The binder covers a surface of a Bacillota prophage antirepressor where helices, strands and loops meet, with small hydrophobic side chains lying among many lysines and arginines. All the structures and outcomes here are computed predictions, and none has been measured in an experiment.

The target sequence is: MIKQIFNEKEIRFIEKDGEYWAVASDVAKALGYSHTPHMARLLDVSEKDVHNVDTLRGKQKAVIISEVGIYEAIWNSRREEAEEFKQWVKQVIKEYAKQRVLKVMKRSEC

The starting binder is an antibody Fv: VH: DVQLVESGGGLVQPGGSRKLSCAASGFTSYLDISHWVRQAPEMGLEWVAYIRGSGGTIYYGDTVKGRFTISRDNPKNTLFLQMTSLRSEDTAMYYCARSALDDPNNDYEIAYWGQGTSVTVSS VL: NIMLTQSPSSLAVSAGERVTMSCKSTQSLRLPGFDIDYLAWYQQKPGQSPKLLIYWASNRDSGVPDRFTGSGSGTDFTLTINSVQPEDLAVYYCHQSRDLWTFGGGTKLEIK

Computed backbone of the complex, before any changes:
């Protein structure tokens, strides 16, 4: 499990089948969703899974979301900061399309 | 040992105001999501208010909207409920209910509850 | 608003007996495509604050005895205590978090 900073929030990532999936509640908090079940309903079934997460209270089952699911959550966010982030990501994608390297989930400097 | 302690309850007249506090101790991490939940005498639980750790997202139950204000002091790890325009139906035990930052189901999996503080609204 | 209806409102049993109580929701609490229902059960013993027992309809919280079993999906949920102990005297509340937060009316369990 690794942690990344997005919008001053820690997002927990879990390796699954060679890819990194994020704890859904961490993403929901970072993007200002009302609560995790609301965000989860906006995502496609293939973008979600269930996984055990180690916590201070012990192991708990949690929803995890794929890298694509994180991207979809960003595009569906209603927060003003998320709209500005969407516009910034669109510009980055356009600029780096010729370089064929893109990180969708970049760290935010706060 | 994690502890939540509510205070500020008591007797108040209808139309009056009261500010409740919830102090947290024994936490090794910043608490993210906090609720107030109340229970009228011999009645069930009623969700009252919700606030995220940053204070940016706030929700109220329909019965208290416009009269109650939830807030927090993050350096002191303290949660508040400012109640105004109190009515007899606001008489209840008020619980502070909070989740830890690392709880992956922190929207409703509320691991920490205080002992409650009683508010009685009576003329 | 999603409303939760619990039944029965109260019951009394002898220690060692099996107890079943119901929670019904006005809307499905299920995450489509997954075996997840946003329903929790809380226990409130006399003079105490609530304690989480079950999350996602069937998953016991840490330290909860295995005699407590949650089941059901969609709109119909059940809490079962397979061999009631004297310390299980409490009111049991169901709770949904699919859309905001709502508690059921509670089921009071008394031990003869």
């Amino acid at each position: 499990m690794i942690k990344q900073i997005f919008n001053e929030k820690e997002i927990r990532f879990i390796e699954k089948d060679g890819e990194y999936w994020a704890v859904a509640s961490d993403v929901a908090k970072a993007l200002g969703y009302s609560h995790t079940p609301h965000m989860a309903r906006l995502l496609d079934v293939s973008e979600k899974d269930v996984h055990n997460v180690d916590t201070l209270r012990g192991k708990q089952k949690a929803v995890i979301i794929s890298e694509v699911g994180i991207y979809e959550a960003i595009w569906n966010s209603r927060r003003e900061e998320a709209e500005e982030f969407k516009q910034w990501v669109k510009q980055v994608i356009k600029e780096y399309a010729k370089q064929r390297v893109l990180k969708v989930m970049k760290r935010s400097e706060c | 040992d994690v502890q939540l302690v509510e205070s500020g309850g008591g007797l108040v007249q209808p139309g009056g105001s009261r500010k409740l506090s919830c102090a947290a101790s024994g936490f090794t991490s910043y608490l993210d999501i906090s609720h107030w939940v109340r229970q009228a005498p011999e009645m069930g639980l009623e969700w009252v208010a919700y606030i995220r750790g940053s204070g940016g997202t706030i929700y109220y139950g329909d019965t208290v909207k416009g009269r109650f204000t939830i807030s927090r002091d993050n350096p002191k790890n303290t949660l508040f409920l400012q109640m105004t325009s109190l009515r007899s139906e606001d008489t209840a035990m008020y619980y502070c209910a909070r989740s830890a930052l690392d709880d992956p189901n922190n929207d409703y999996e509320i691991a920490y509850w205080g002992q409650g503080t009683s508010v009685t609204v009576s003329s | 608003n999603i409303m939760l209806t619990q039944s029965p409102s109260s019951l009394a049993v002898s220690a060692g007996e099996r107890v079943t109580m119901s929670c019904k929701s006005t809307q499905s609490l299920r995450l489509p495509g997954f075996d997840i229902d946003y329903l929790a059960w809380y226990q409130q013993k006399p003079g105490q604050s609530p304690k989480l027992l079950i999350y996602w309809a069937s998953n016991r919280d840490s330290g909860v005895p295995d005699r407590f079993t949650g089941s059901g999906s969609g709109t119909d949920f059940t809490l079962t205590i397979n061999s009631v102990q004297p310390e299980d005297l409490a009111v049991y509340y169901c709770h949904q978090s699919r859309d905001l937060w709502t508690f059921g009316g509670g089921t009071k369990l008394e031990i003869k």

Binder residues carry HC (heavy chain) or LC (light chain), and all other residues are the target's. Numbering runs sequentially along each chain, without an antibody scheme. Each mutant is made from and compared with the baseline, the best design so far.

HC Asp103 in CDR-H3 only grazes target Arg12, Ser25, Lys29, Arg57 and Gln60. What does HC D103W do?

The mutant ranks far worse and is dropped. It has no reliably modelled pose, so its contacts cannot be read. Tryptophan may be too bulky here, and it removes a negative charge from basic surroundings.

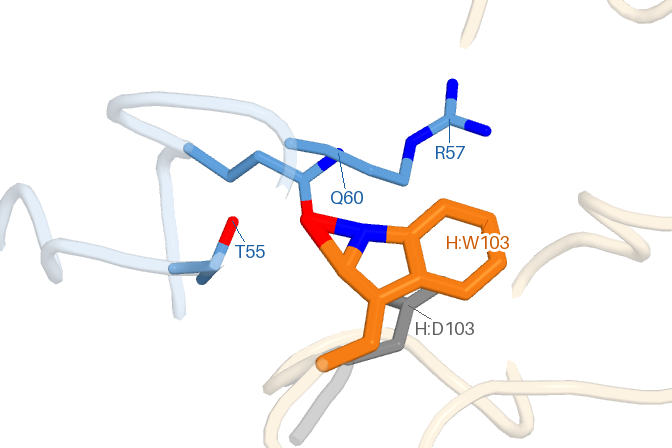
HC D103W is shown with the old side chain in gray, the new one in orange, and target Thr55, Arg57 and Gln60 in blue. Each close-up shows one of several predicted models, with close polar atoms joined by dashes; the text counts only contacts that most of the models share.

LC Leu31 in CDR-L1 rests against target Ala40 and Arg41. How does LC L31R fare?

It is predicted to bind far more weakly, so leucine stays. No convincing complex emerges, plausibly because a hydrophobic contact gives way to a positive charge beside Arg41.

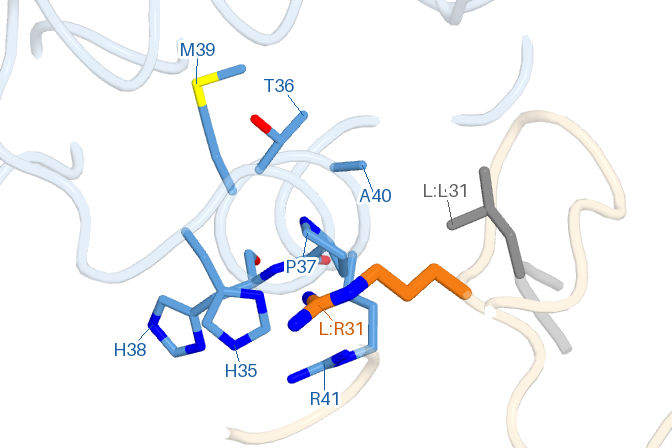
LC L31R is laid onto the earlier design's pose, beside target residues His35 through Arg41.

In CDR-L3, LC Ser97 makes a backbone hydrogen bond to target His35, which LC Asp99 brushes. What follows from LC S97W + D99L?

The pair ranks far worse, and the starting design remains the baseline. The binder can no longer be placed with confidence. Crowding near His35 or the loss of an acid could be responsible, but the two replacements cannot be judged separately.

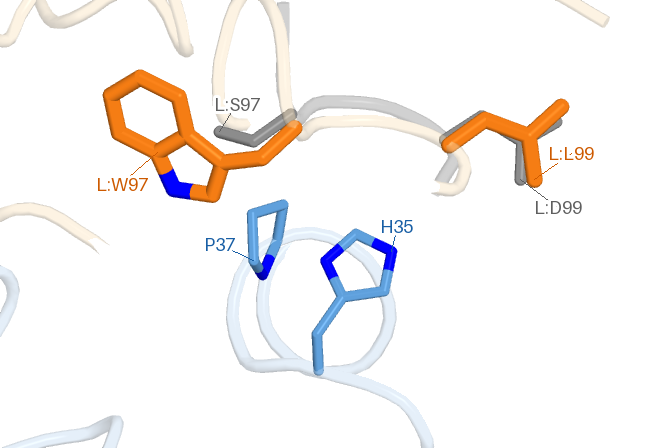
LC S97W + D99L is overlaid on the earlier design's pose, with target His35 and Pro37.

HC Gly56 in CDR-H2 has no consistent contact with the target. What happens with HC G56E?

This mutant ranks better and becomes the baseline. The glutamate lies against target Arg79, while LC Asn59 gains packing with Lys61 and LC Trp101 with His35. A long acidic side chain probably suits this basic spot, which glycine cannot reach.

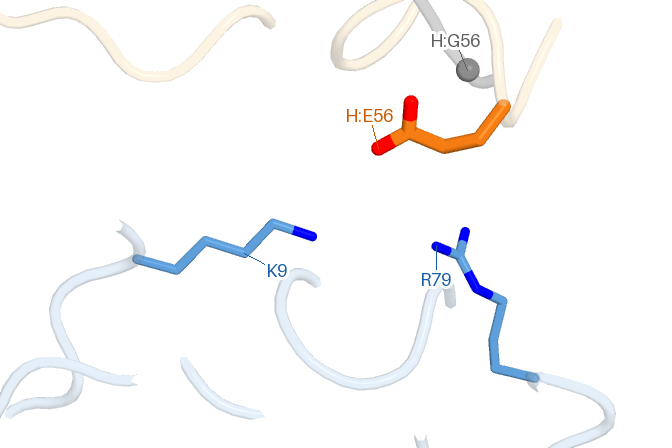
HC G56E appears with target Lys9 and Arg79.

HC Tyr108 in CDR-H3 leans on target Pro37. How does HC Y108K compare?

Predicted binding is far weaker, and the replacement is discarded. With no trustworthy pose to inspect, one possible reason is that an already basic surface repels the added positive charge.

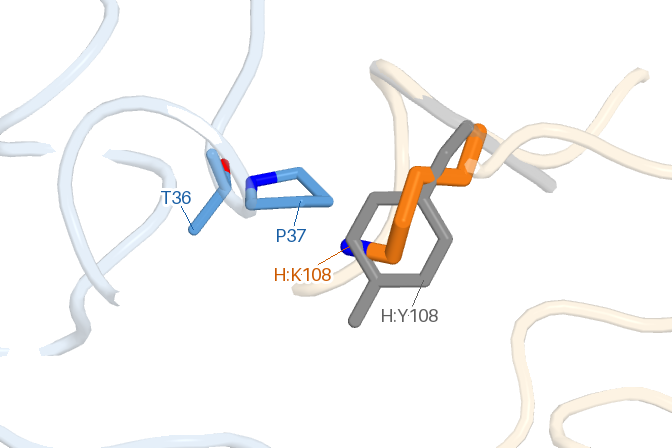
HC Y108K is drawn with target Thr36 and Pro37.

HC Glu56 sits against target Arg79. What is the effect of HC E56Y?

The mutant ranks far worse, so glutamate is retained. Tyrosine finds no lasting partner, and LC Asn59 loses its packing with Lys61, although HC Asp32 gains some with Lys29. This suggests that size alone does not explain glutamate's advantage and that its charge matters.

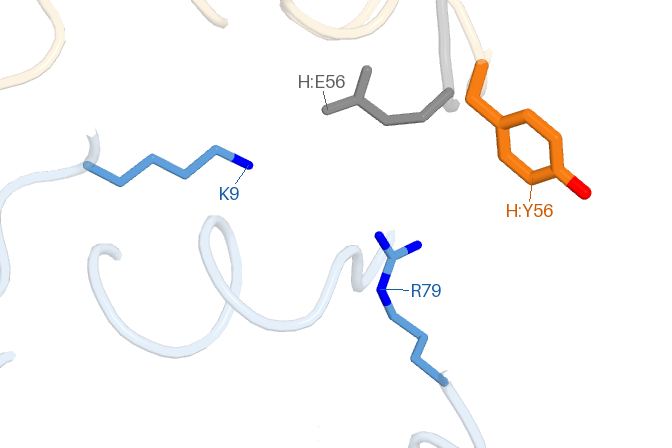
HC E56Y is shown with target Lys9 and Arg79.

LC Leu100 in CDR-L3 now makes only glancing contact with target His35. Where does LC L100I rank?

It comes out about level and is not adopted. Isoleucine touches His35 just as lightly, and LC Arg98 loses its backbone hydrogen bond to that residue. So marginal a contact apparently does little to distinguish the two isomers.

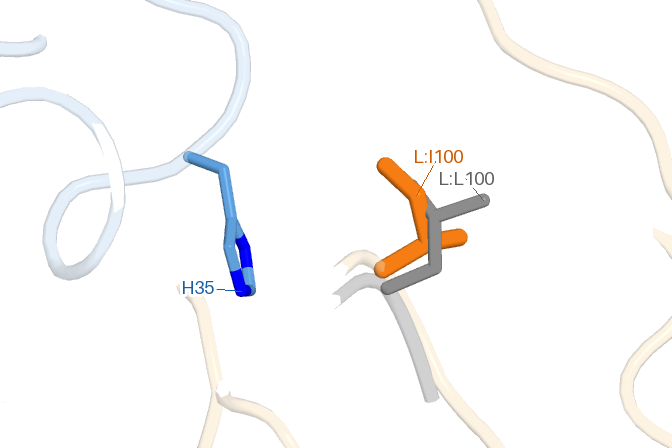
LC L100I appears beside target His35.

HC Asn106 in CDR-H3 skims target Ser25 and Lys29. What comes of HC N106I?

The mutant is predicted to bind far more weakly, and asparagine stays. Its pose is uncertain, and the faint original contacts do not explain the loss. Perhaps a branched hydrophobic side chain disturbs the shape of the loop.

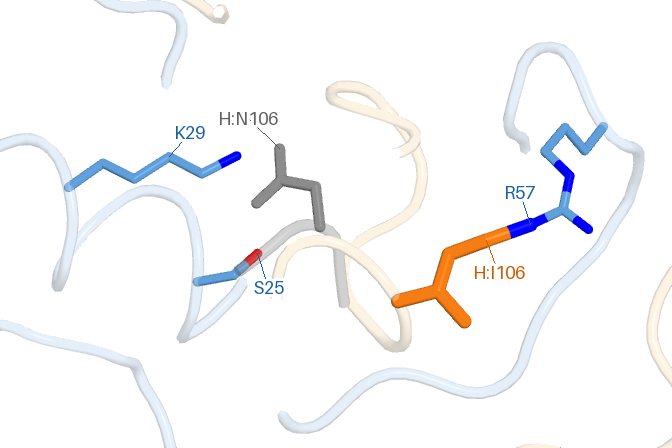
HC N106I is drawn with target Ser25, Lys29 and Arg57.

LC Phe34 in CDR-L1 covers target Val45, Lys48, Asp49 and Val50. LC Arg98 in CDR-L3 makes backbone hydrogen bonds to His35 and Arg41, and presses against Arg41 with the two positive charges close together. What does LC F34L + R98Y do?

The pair ranks better, and both replacements enter the baseline. Leucine keeps the contacts with Lys48 and Asp49, tyrosine keeps the packing and backbone bond with Arg41, and LC Pro32 gains a backbone hydrogen bond to Lys48. Relief of charge repulsion and a better seated CDR-L1 are both plausible, though neither replacement is tested alone.

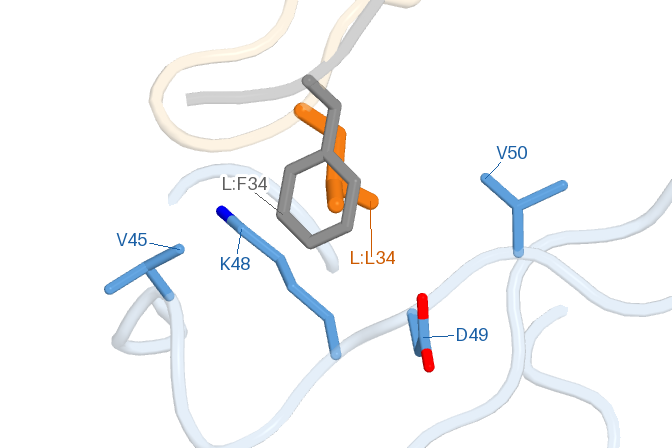
LC F34L is shown with target Val45, Lys48, Asp49 and Val50.

LC Asn59 in CDR-L2 lies against target Lys61 and hydrogen bonds to it. How does LC N59H fare?

The ranking hardly moves, and the baseline stands. Histidine loses steady contact, HC Asp102 loses its packing with Thr55 and its bond to Leu56, and LC Tyr55 its bond to Lys61. Gains elsewhere may compensate: HC Tyr50 meets Ser34 more closely, HC Thr57 bonds to the Gly32 backbone, and LC Asp99 forms a salt bridge with Arg41.

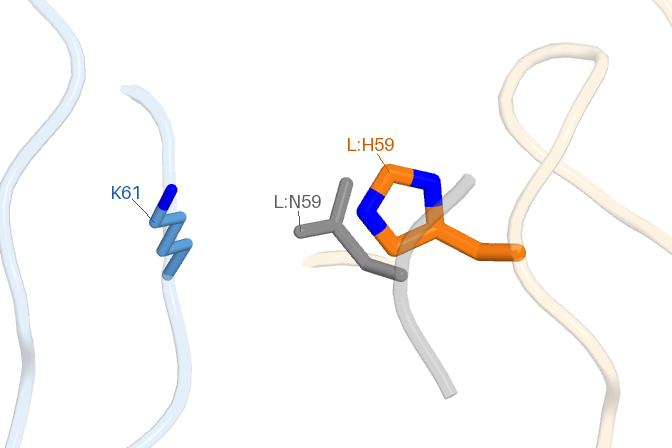
LC N59H appears with target Lys61.

HC Tyr108 rests on target Pro37, while LC Tyr98 has packing and a backbone hydrogen bond with Arg41. What results from HC Y108I + LC Y98R?

Predicted binding is about the same, and neither replacement is kept. Isoleucine still contacts Pro37, arginine again brings a like charge near Arg41, and LC Asp99 gains a hydrogen bond to His38. The replacements could each matter little, or their effects could cancel.

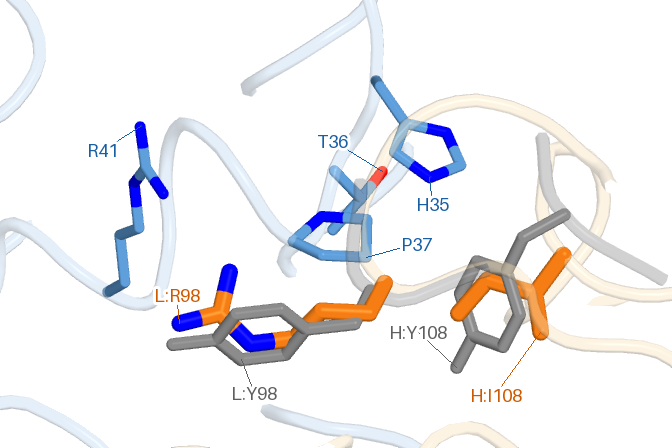
HC Y108I + LC Y98R is drawn with target His35, Thr36, Pro37 and Arg41.

With HC Tyr108 still against target Pro37, what does HC Y108N do?

The mutant is predicted to bind more tightly and becomes the baseline. Asparagine only brushes His35, Thr36 and Pro37. LC Pro32 gains packing with Arg41, while LC Tyr55 and LC Asn59 lose hydrogen bonds to Lys61. These contacts do not readily explain the gain. A smaller residue may let the loop settle without introducing the charge that lysine carries.

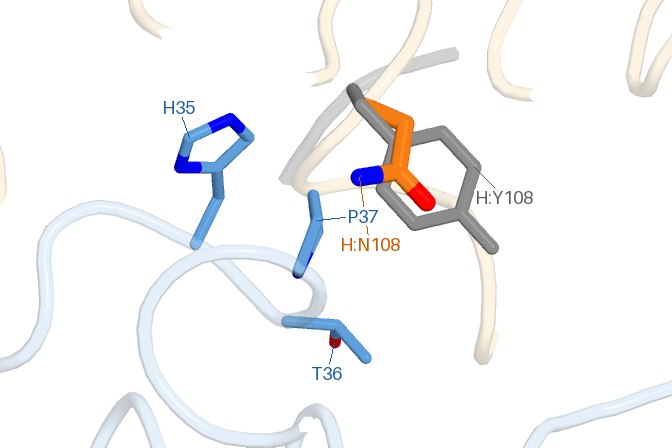
HC Y108N is shown with target His35, Thr36 and Pro37.

HC Asp103 now forms a salt bridge with target Arg57, and LC Pro32 touches Arg41 and makes a backbone hydrogen bond to Lys48. How does HC D103N + LC P32E compare?

It ranks about the same, leaving the baseline unchanged. Asparagine merely grazes Gln60, while glutamate meets Val45 and preserves the Lys48 bond. HC Glu56 loses a salt bridge with Lys9. HC Asp102 gives up its backbone bond to Arg12 but takes over the pairing with Arg57, which may cushion the loss of the neighbouring acid.

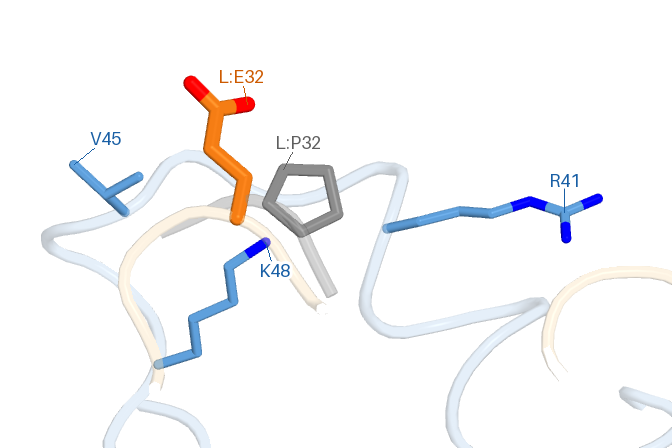
LC P32E appears with target Arg41, Val45 and Lys48.

HC Leu101 in CDR-H3 lies along target Lys29. What happens with HC L101G?

Predicted binding is essentially unchanged, and leucine stays. Glycine has no persistent contact, and the salt bridge between HC Glu56 and Lys9 disappears. The leucine's packing seems to contribute little.

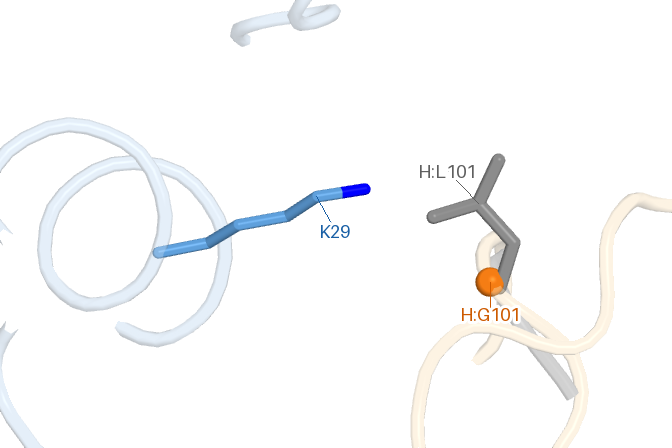
HC L101G is drawn beside target Lys29.

HC Glu56 pairs with target Lys9 and rests against Arg79, while LC Tyr38 in CDR-L1 sits on Pro37. What follows from HC E56D + LC Y38T?

The mutant ranks far worse and is set aside. Aspartate forms a salt bridge with Arg79 but leaves Lys9, and threonine scarcely reaches Pro37. LC Leu31 comes away from Ala40 and Arg41, although HC Asn108 gains packing with Pro37 and LC Leu34 with Val63. Shortening either side chain, or both, could account for the decline.

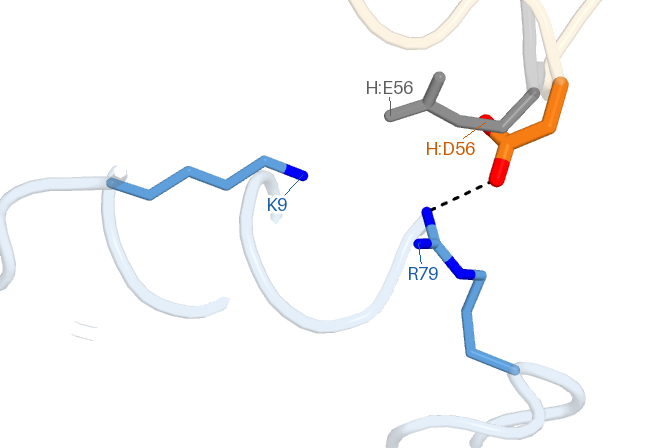
HC E56D is shown with target Lys9 and Arg79.

The best design overall carries HC G56E + Y108N and LC F34L + R98Y. It ranks far better than the start, and its interface is predicted with moderate confidence.

Its sequence is: VH: DVQLVESGGGLVQPGGSRKLSCAASGFTSYLDISHWVRQAPEMGLEWVAYIRGSGETIYYGDTVKGRFTISRDNPKNTLFLQMTSLRSEDTAMYYCARSALDDPNNDNEIAYWGQGTSVTVSS VL: NIMLTQSPSSLAVSAGERVTMSCKSTQSLRLPGLDIDYLAWYQQKPGQSPKLLIYWASNRDSGVPDRFTGSGSGTDFTLTINSVQPEDLAVYYCHQSYDLWTFGGGTKLEIK

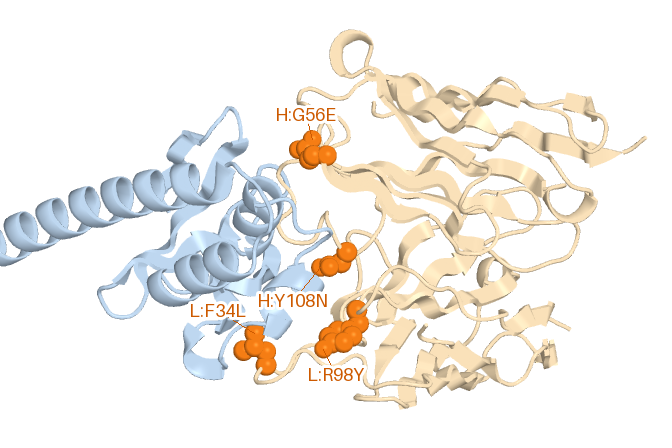
The whole final complex shows the target in pale blue and the binder in pale orange, with side chains that differ from the start as orange spheres.

The predictions favor a binder that meets this target's basic residues with acids: HC Glu56 at Lys9 and Arg79, HC Asp103 and LC Asp61 at Arg57, and LC Asp99 at Arg41. In CDR-H3, HC Asp102, HC Pro104, HC Asn105 and HC Asp107 supply modelled hydrogen bonds, though none is varied here. Small, neutral asparagine is the preferred residue among those tried at HC 106 and HC 108.

On the light chain, the favored design places hydrophobic or aromatic side chains against the target: LC Leu31 at Ala40 and Arg41, LC Tyr38 at Pro37, LC Trp56 along Lys61 to Val63, and the jointly introduced LC Leu34 and LC Tyr98 at Lys48 and Arg41. The predictions argue against positive charge at LC 31 or HC 108, large aromatics at HC 56 or HC 103, and isoleucine at HC 106, as well as the pairs LC S97W + D99L and HC E56D + LC Y38T.